User: How does a nanobody grip a helical surface where exposed aromatic rings lie among acidic side chains? It has to cover the greasy parts while leaving the charges with partners or water. My target is a DUF768 domain-containing protein from Rhizobiaceae.

Target sequence: MAKTDWPKEPLTSETMKMLDRILREWCAEQDCEPSSEAAIVQAKALIDWFEFGVRDEAELARLLRDELTTKQS

Starting nanobody: QVQLVESGGGLVQAGGSLRLSCTASGRTISSMPFAWFRQAPGKEREFLATVGSSKNSTYYMDSVKGRFTISRDKGKNTVYLQMDSLKPEDTAVYYCTAKDRSRPGAAYWGQGTQVTVSS

Modelled complex:
């Protein structure tokens, strides 16, 4: 591959629980199911930010809400 | 295939400013999140900032928060890093990267641009 092979930190059980918590809260706000296609796209976005280096749960949740919220009250 | 090219590096005095650019070619990458990293000699790469693809949400590491601003030109596949109040410890090679959500686990990296901050 011409892409960098920079080692990635494995997603631990604790990390997966944190990302799942963020996603479930987002789904509740958007009235979507966690297993839906929309939720899967959001899970990939969270993983991308985590792999870059964003580790704070509150900041990951903020990024998800700022970027990916399509519902308006 | 996407290629990322960084530019805008150079020599600057402490307290000065530089703007780095990262230009993508090959295909449109407007749907990819971008990030800037840097690496000083003998040190590991350090994540600095990221910008999202939809609403340009940003996140900064504490070491650069308030001094650096990441931004994105949606019309031209270009991401910028505005660096203000530069310090000698900011001396490093700066890299941009993008994640390709259509190919999980795939990331693109530029070749880097040197920034040297003299006291």
């Amino acid at each position: 591959m011409a892409k960098t092979d920079w080692p990635k930190e494995p997603l631990t059980s604790e990390t997966m629980k944190m990302l799942d918590r963020i996603l479930r809260e987002w789904c509740a706000e958007q009235d979507c199911e966690p297993s839906s296609e929309a939720a899967i796209v959001q899970a990939k976005a969270l993983i991308d930010w985590f792999e870059f280096g964003v580790r704070d749960e509150a900041e990951l949740a903020r990024l998800l809400r700022d970027e990916l919220t399509t519902k308006q009250s | 295939q996407v290629q990322l090219v960084e530019s805008g590096g150079g020599l600057v005095q402490a307290g000065g400013s530089l703007r780095l650019s990262c230009t993508a070619s090959g295909r449109t990458i407007s749907s990819m999140p971008f990030a800037w990293f840097r690496q000083a000699p003998g040190k590991e790469r350090e994540f600095l900032a990221t910008v999202g693809s939809s609403k340009n949400s940003t996140y900064y590491m504490d070491s650069v928060k308030g001094r650096f601003t990441i931004s994105r030109d949606k019309g031209k596949n270009t991401v910028y890093l505005q660096m203000d109040s530069l310090k000698p410890e900011d001396t490093a090679v700066y890299y941009c990267t993008a994640k390709d959500r259509s190919r999980p686990g795939a990331a693109y990296w530029g070749q880097g641009t040197q920034v040297t901050v003299s006291s």

Reply: It needs nonpolar packing and polar contacts side by side. All structures and binding effects discussed here are computed, not measured. Numbering runs sequentially along each chain rather than following an antibody scheme.

At the start, the binder's Pro33, Ala35, Phe37, Phe47, Thr50, Thr97 and Lys99 surround target Phe52. The binder's CDR2 loop hydrogen-bonds to target Glu67, while its CDR3 loop forms salt bridges with target Asp48 and Glu51.

User: What happens if the binder has serine 57 to glycine and lysine 99 to asparagine?

Reply: The pair is predicted to be tolerated, without a gain, so the starting sequence remains the working design. In CDR2, Gly57 gives up serine's hydrogen bonds to target Glu67. In CDR3, Asn99 trades the salt bridge with target Glu51 for hydrogen bonds to both Glu51 and Asp48, which may offer some compensation.

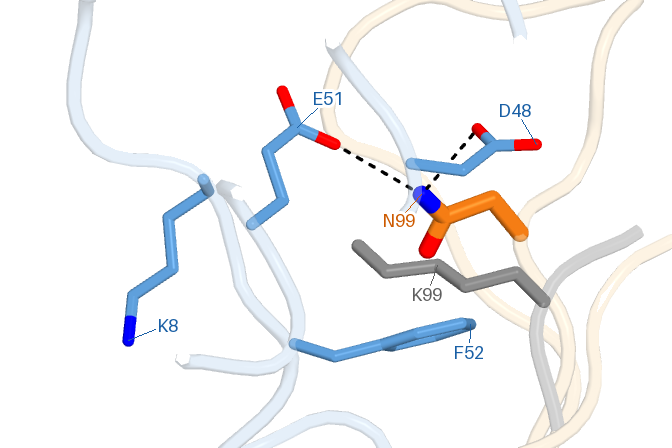
Lysine 99 to asparagine near target Asp48, Glu51 and Phe52, with the old side chain gray, the new one orange and target residues blue. The close-ups each come from a single predicted structure, whose polar contacts are dashed; the description keeps to bonds found in a majority of the models.

User: And lysine 99 to asparagine alongside threonine 97 to methionine?

Reply: That combination is expected to hurt. Met97 lies against target Phe52 as threonine does, but Asn99 now keeps only a hydrogen bond to target Asp48. The longer methionine may disturb its CDR3 neighbor, although neither substitution is tested alone.

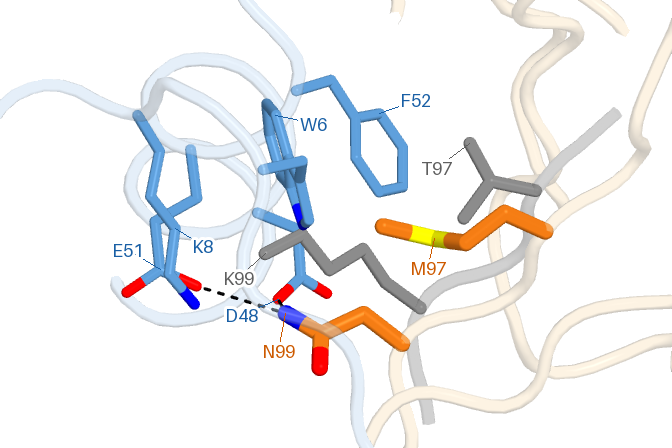
Lysine 99 to asparagine and threonine 97 to methionine, with target Asp48, Glu51 and Phe52.

User: What about serine 53 to alanine?

Reply: Predicted binding is essentially unchanged. This CDR2 residue bonds to target Glu67 through its backbone, and alanine does the same, so the hydroxyl appears dispensable here. The working design keeps serine.

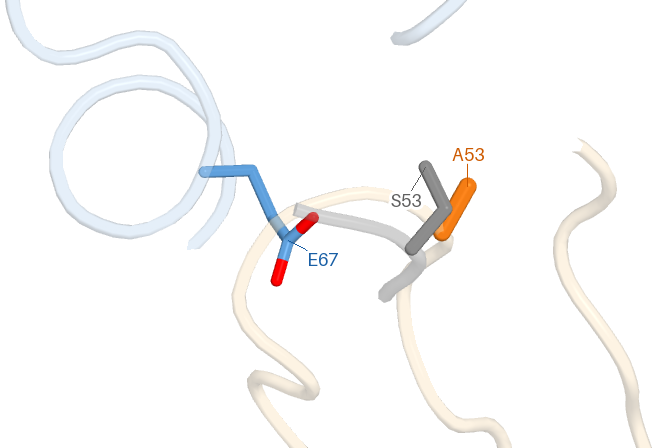
Serine 53 to alanine beside target Glu67.

User: How does serine 53 to glycine fare with serine 54 to isoleucine?

Reply: By the model, this mutant is about as likely to bind as the working design, and it is not adopted. Gly53 loses its hydrogen bond to target Glu67. Ile54 keeps its own backbone bond there and rests against target Leu68, a nonpolar contact that may offset the loss.

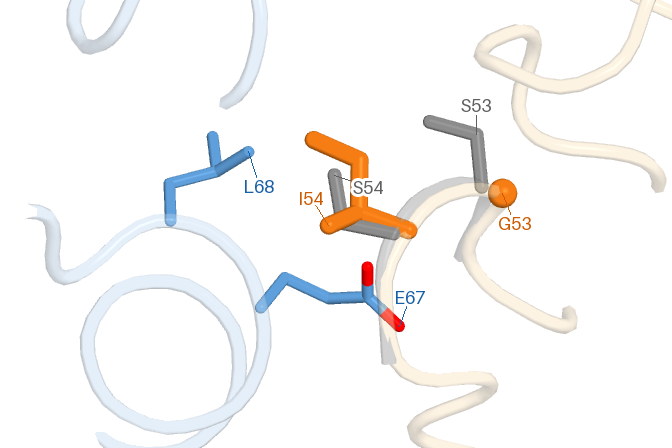
Serine 54 to isoleucine and serine 53 to glycine, near target Glu67 and Leu68.

User: Suppose we combine alanine 35 to glycine, serine 57 to glycine and tyrosine 59 to phenylalanine.

Reply: Together they are predicted to weaken binding. Gly35 in CDR1 lacks the methyl group that meets target Phe52, and CDR2 loses hydrogen bonds to target Glu67. Phe59 preserves tyrosine's contacts with target Val54, Glu59 and Leu63. Since Gly57 is tolerated in an earlier pairing, the missing methyl is a plausible cause, though unproven.

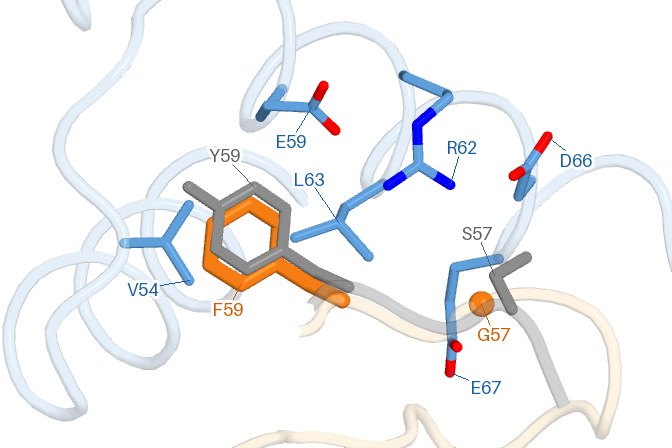
Tyrosine 59 to phenylalanine and serine 57 to glycine, with target Val54, Glu59, Leu63 and Glu67.

User: What do proline 33 to methionine and threonine 50 to isoleucine do?

Reply: They are predicted to be damaging. Met33 in CDR1 extends beyond target Phe52 to Asp48 and Trp49, and Ile50 in CDR2 still meets Phe52. However, binder Arg101 loses its salt bridge to target Asp48, and binder Tyr59 parts from target Leu63. Added bulk may be gaining local contact at the expense of the wider fit.

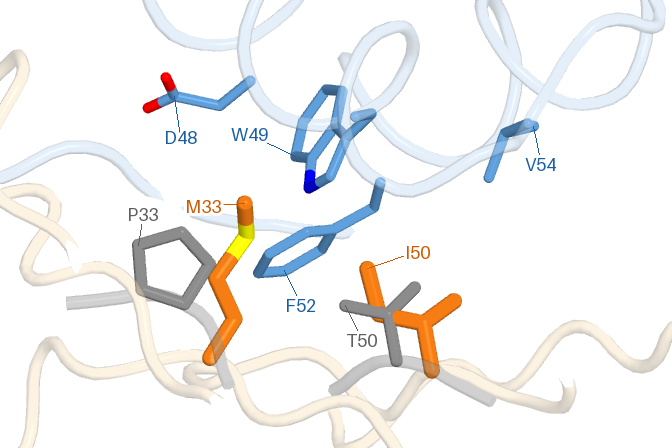
Proline 33 to methionine and threonine 50 to isoleucine, beside target Asp48, Trp49 and Phe52.

User: And phenylalanine 34 to tyrosine?

Reply: It is expected to be neutral, and the working design stands. Either ring at this CDR1 position only grazes target Phe52. Elsewhere, target Glu67 gains bonds to binder Ser53 and Arg101 while losing those to binder Lys55 and Asn56, apparently an even exchange.

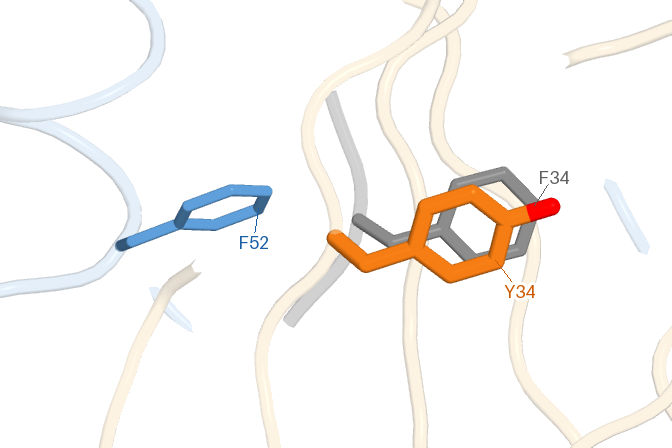
Phenylalanine 34 to tyrosine near target Phe52.

User: What does the model make of serine 57 to lysine?

Reply: It predicts much weaker binding. Ser57 sits close against target Glu67 and hydrogen-bonds to it, whereas the mutant has no reliable placement on the target. A positive charge might seem suited to this acidic patch, but lysine is probably too long for the space.

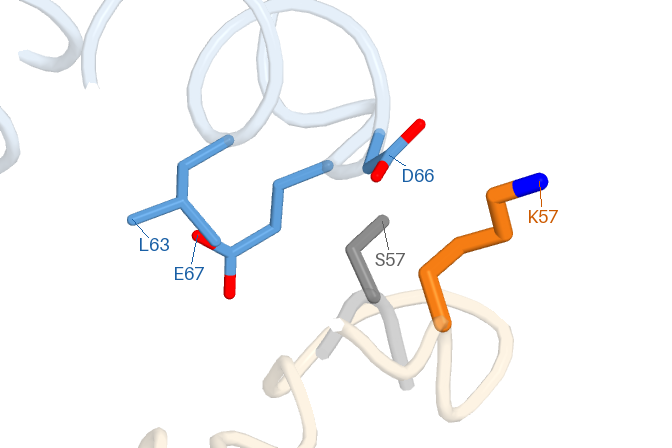
Serine 57 to lysine, with target Leu63, Asp66 and Glu67.

User: How about serine 54 to alanine, serine 57 to glycine and threonine 58 to proline?

Reply: This mutant is far less likely to bind, by the model. The original serines make backbone hydrogen bonds to target Glu67, and Thr58 makes one to target Arg62. No trustworthy complex emerges to show what replaces them. Proline restricts the backbone and lacks an amide hydrogen, so it may distort this stretch of CDR2.

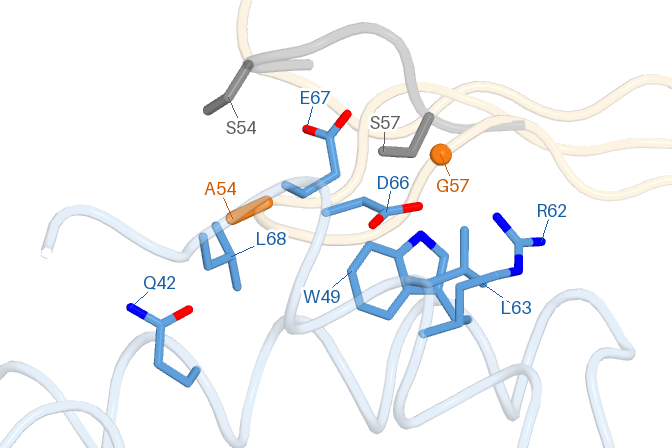
Serine 57 to glycine and serine 54 to alanine, laid onto the earlier design's pose near target Asp66, Glu67 and Leu68.

User: What follows from threonine 50 to alanine, serine 54 to arginine and serine 102 to tyrosine?

Reply: These are expected to help, and all three enter the working design. The binder shifts, with Ala50 touching target Trp49 as well as Phe52. Arg54 retains the backbone bond to target Glu67. In CDR3, Tyr102 brushes target Lys44, where serine has no steady contact, and binder Asp100 gains a backbone bond to that lysine. Binder Arg101 loses its salt bridge to target Asp48. Extra positive charge may suit the acidic surface, but no single substitution can take the credit.

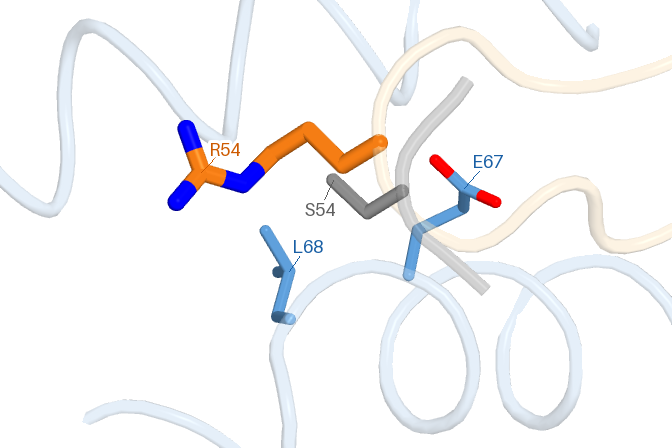
Serine 54 to arginine beside target Glu67 and Leu68.

User: From there, what about lysine 99 to leucine?

Reply: Binding is predicted to weaken, so lysine stays. Leucine still lies against target Asp48 and Phe52, but cannot form the salt bridge to target Glu51, and the binder moves. Lysine seems to suit this spot because it offers both a hydrocarbon stem for the ring and a charged tip for the acid.

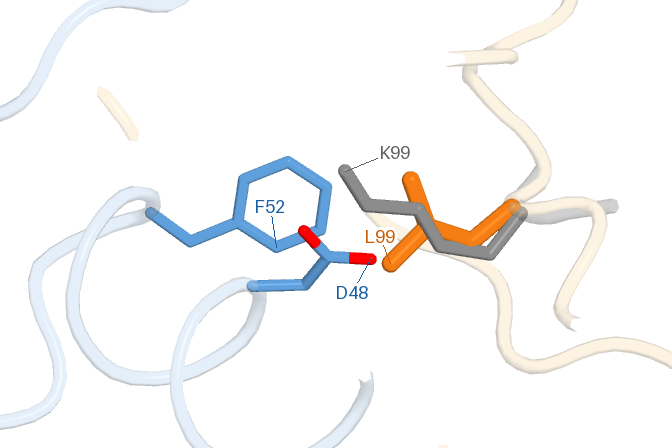
Lysine 99 to leucine near target Asp48 and Phe52, with the old binder laid onto the new pose.

User: And proline 33 to isoleucine with lysine 55 to arginine?

Reply: The pair is predicted to be advantageous and is carried forward. Ile33 adds target Trp49 to proline's contacts with Asp48 and Phe52. Arg55 stays against target Asp66 and Thr69 but lets go of Glu67. As the pose adjusts, binder Arg54 and Arg101 settle against that glutamate, and framework Arg45 reaches target Trp6. Fuller coverage of the aromatic patch could explain the gain, though the two substitutions are not separated.

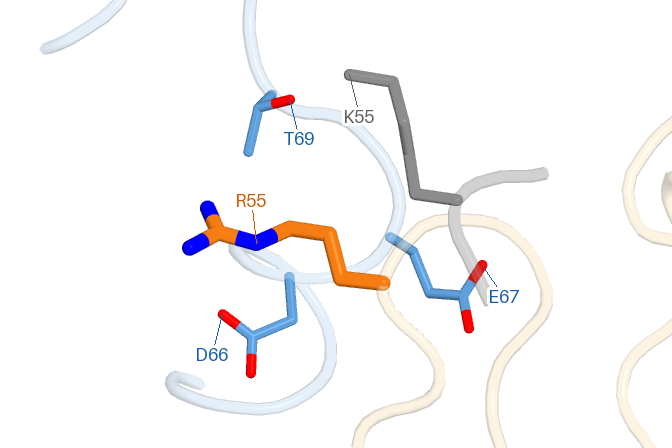
Lysine 55 to arginine, with target Asp66, Glu67 and Thr69.

User: What if we change alanine 50 to threonine, the original residue?

Reply: The reversal is predicted to strengthen binding, and Thr50 rejoins the working design. Both residues touch target Trp49, so the contacts do not explain the difference. The result suggests that Ala50 was a passenger in the earlier triple mutant, although its surroundings have since changed.

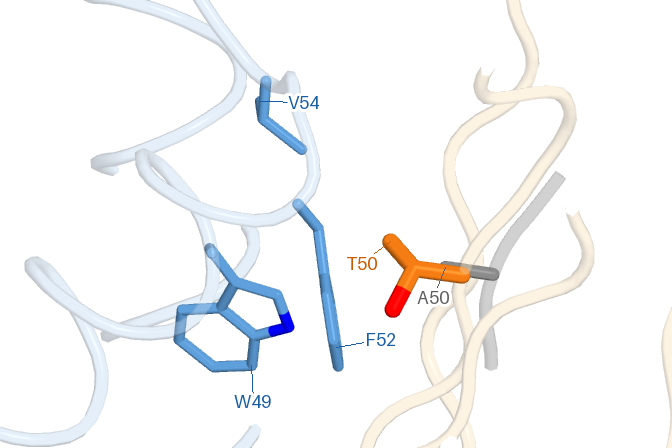
Alanine 50 to threonine near target Trp49, Phe52 and Val54.

User: How do threonine 50 to phenylalanine, arginine 55 to tyrosine and threonine 58 to glutamine fare?

Reply: They are expected to hurt badly. In the working design, these positions meet target Trp49, Asp66 and Arg62, respectively, while the mutant's pose is too uncertain to interpret. A large ring at 50 could crowd the interface, and tyrosine removes a positive charge beside an acid, but both explanations are conjecture.

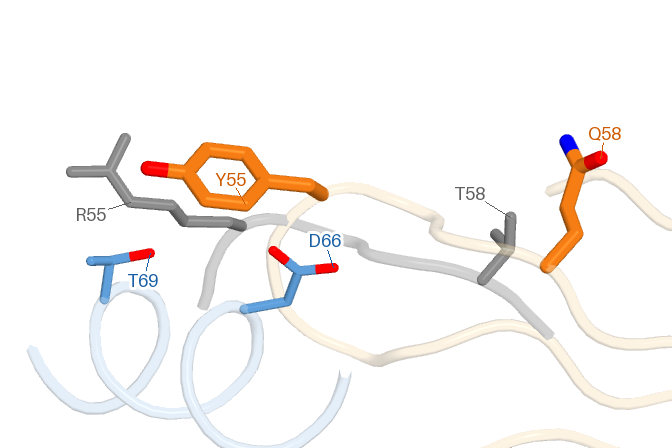
Arginine 55 to tyrosine and threonine 58 to glutamine, with target Asp66 and Thr69.

User: What about isoleucine 33 to leucine, tyrosine 59 to phenylalanine and lysine 99 to phenylalanine?

Reply: The model makes this mutant less likely to bind. Leu33 holds target Trp49 but loses Asp48 and Phe52, while Phe59 keeps tyrosine's partners. Phe99 lies against the target's aromatic patch but forfeits salt bridges to Asp48 and Glu51. That echoes leucine at 99, so lost charge probably contributes.

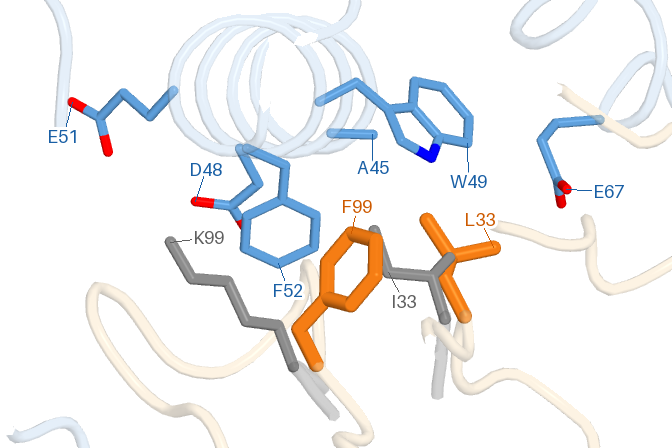
Lysine 99 to phenylalanine and isoleucine 33 to leucine, among target Asp48, Trp49, Glu51 and Phe52.

User: And threonine 50 to valine with tyrosine 59 to proline?

Reply: These are predicted to be severely damaging, leaving no dependable bound structure. Valine is close in size to the threonine beside target Trp49, so suspicion falls more on proline. It removes the ring spanning target Val54, Glu59 and Leu63 and may disrupt the backbone, though its effect is not isolated.

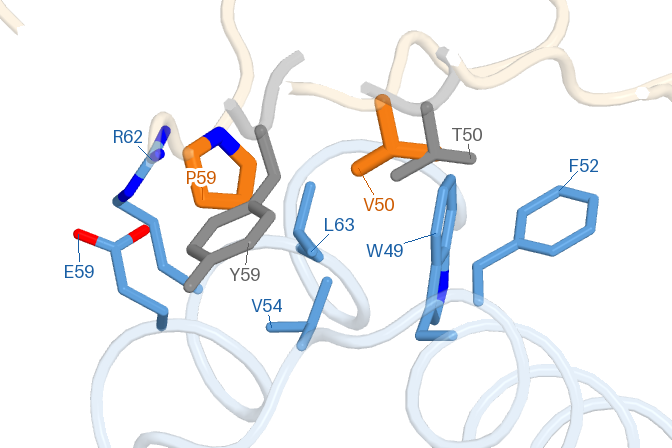
Tyrosine 59 to proline and threonine 50 to valine, near target Trp49, Val54, Glu59 and Leu63.

User: What does tyrosine 102 to threonine do?

Reply: It is expected to hurt. In the current working design, Tyr102 leans on target Val41, which the shorter threonine scarcely reaches. Neighboring binder Arg101 also loses its hydrogen bond to target Gln42, so the ring may help hold CDR3 against the helix.

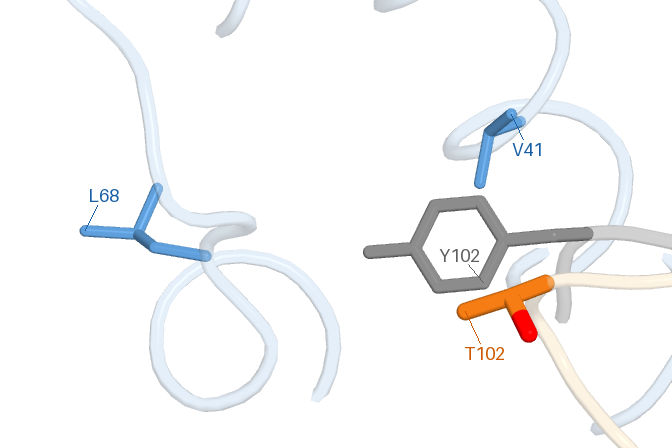
Tyrosine 102 to threonine, with target Val41 and Leu68.

User: How about alanine 35 to methionine?

Reply: Predicted binding weakens sharply. Methionine still touches target Phe52, but binder Thr97 loses that ring, binder Ile33 leaves target Asp48, and binder Lys99 loses its salt bridge to target Glu51. The likely reason is that a long side chain overfills a pocket where a methyl fits.

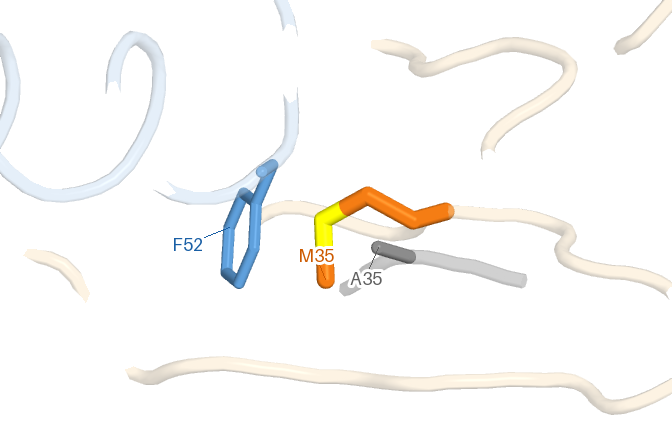
Alanine 35 to methionine beside target Phe52.

User: And tyrosine 59 to threonine?

Reply: This substitution is predicted to be damaging, so tyrosine stays. Thr59 gains hydrogen bonds to target Glu59 and Arg62 but no longer reaches target Leu63. Surface hydrogen bonds compete with water, and these may not repay the lost nonpolar packing.

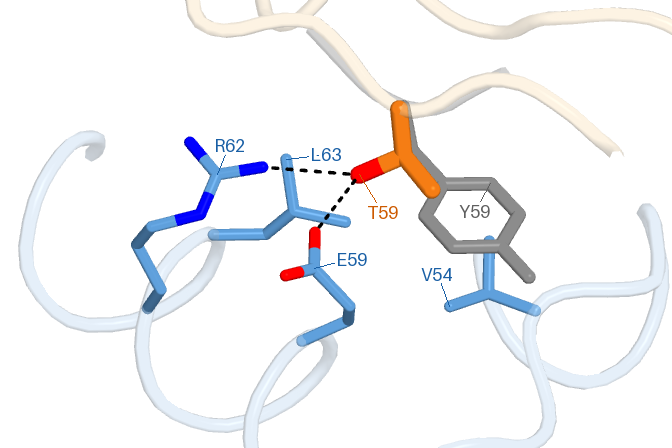
Tyrosine 59 to threonine, with target Val54, Glu59, Arg62 and Leu63.

User: Which design comes out best overall?

Reply: The one carrying proline 33 to isoleucine, serine 54 to arginine, lysine 55 to arginine and serine 102 to tyrosine. By the model, it is far more likely to bind than the starting nanobody, with moderate confidence in its interface.

Its sequence: QVQLVESGGGLVQAGGSLRLSCTASGRTISSMIFAWFRQAPGKEREFLATVGSRRNSTYYMDSVKGRFTISRDKGKNTVYLQMDSLKPEDTAVYYCTAKDRYRPGAAYWGQGTQVTVSS

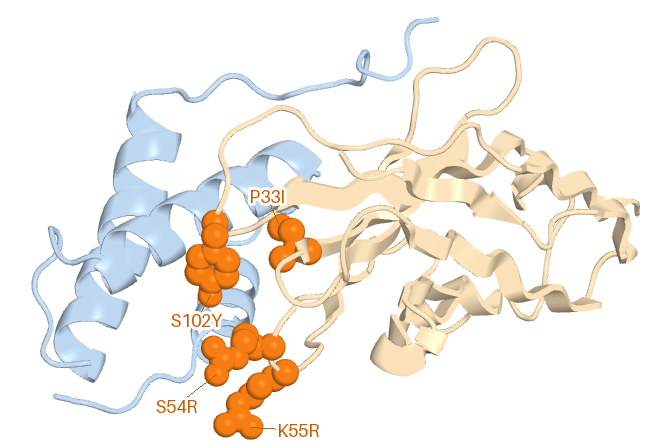
The whole final complex, with the target pale blue, the binder pale orange and side chains that differ from the start as orange spheres.

User: So what does this target want from a binder?

Reply: The predictions favor a snug pocket around target Phe52 and Trp49, lined by binder Ile33, Ala35, Phe37, Phe47, Thr50 and Thr97. Within it, they prefer a small side chain at 35 and threonine over alanine at 50. At the rim, they favor binder Lys99, which packs against Phe52 while pairing with target Asp48 and Glu51. Aromatic rings at binder positions 59 and 102 provide the reach to target Leu63 and Val41.

Near target Asp66 and Glu67, the favored CDR2 has arginines at 54 and 55, though neither is tested alone, and a small residue at 57. The predictions argue against long side chains at 35 or 57, against purely nonpolar replacements for Lys99 and, less directly, against proline at 58 or 59. Positive charge appears useful on this acidic surface only where there is room for it.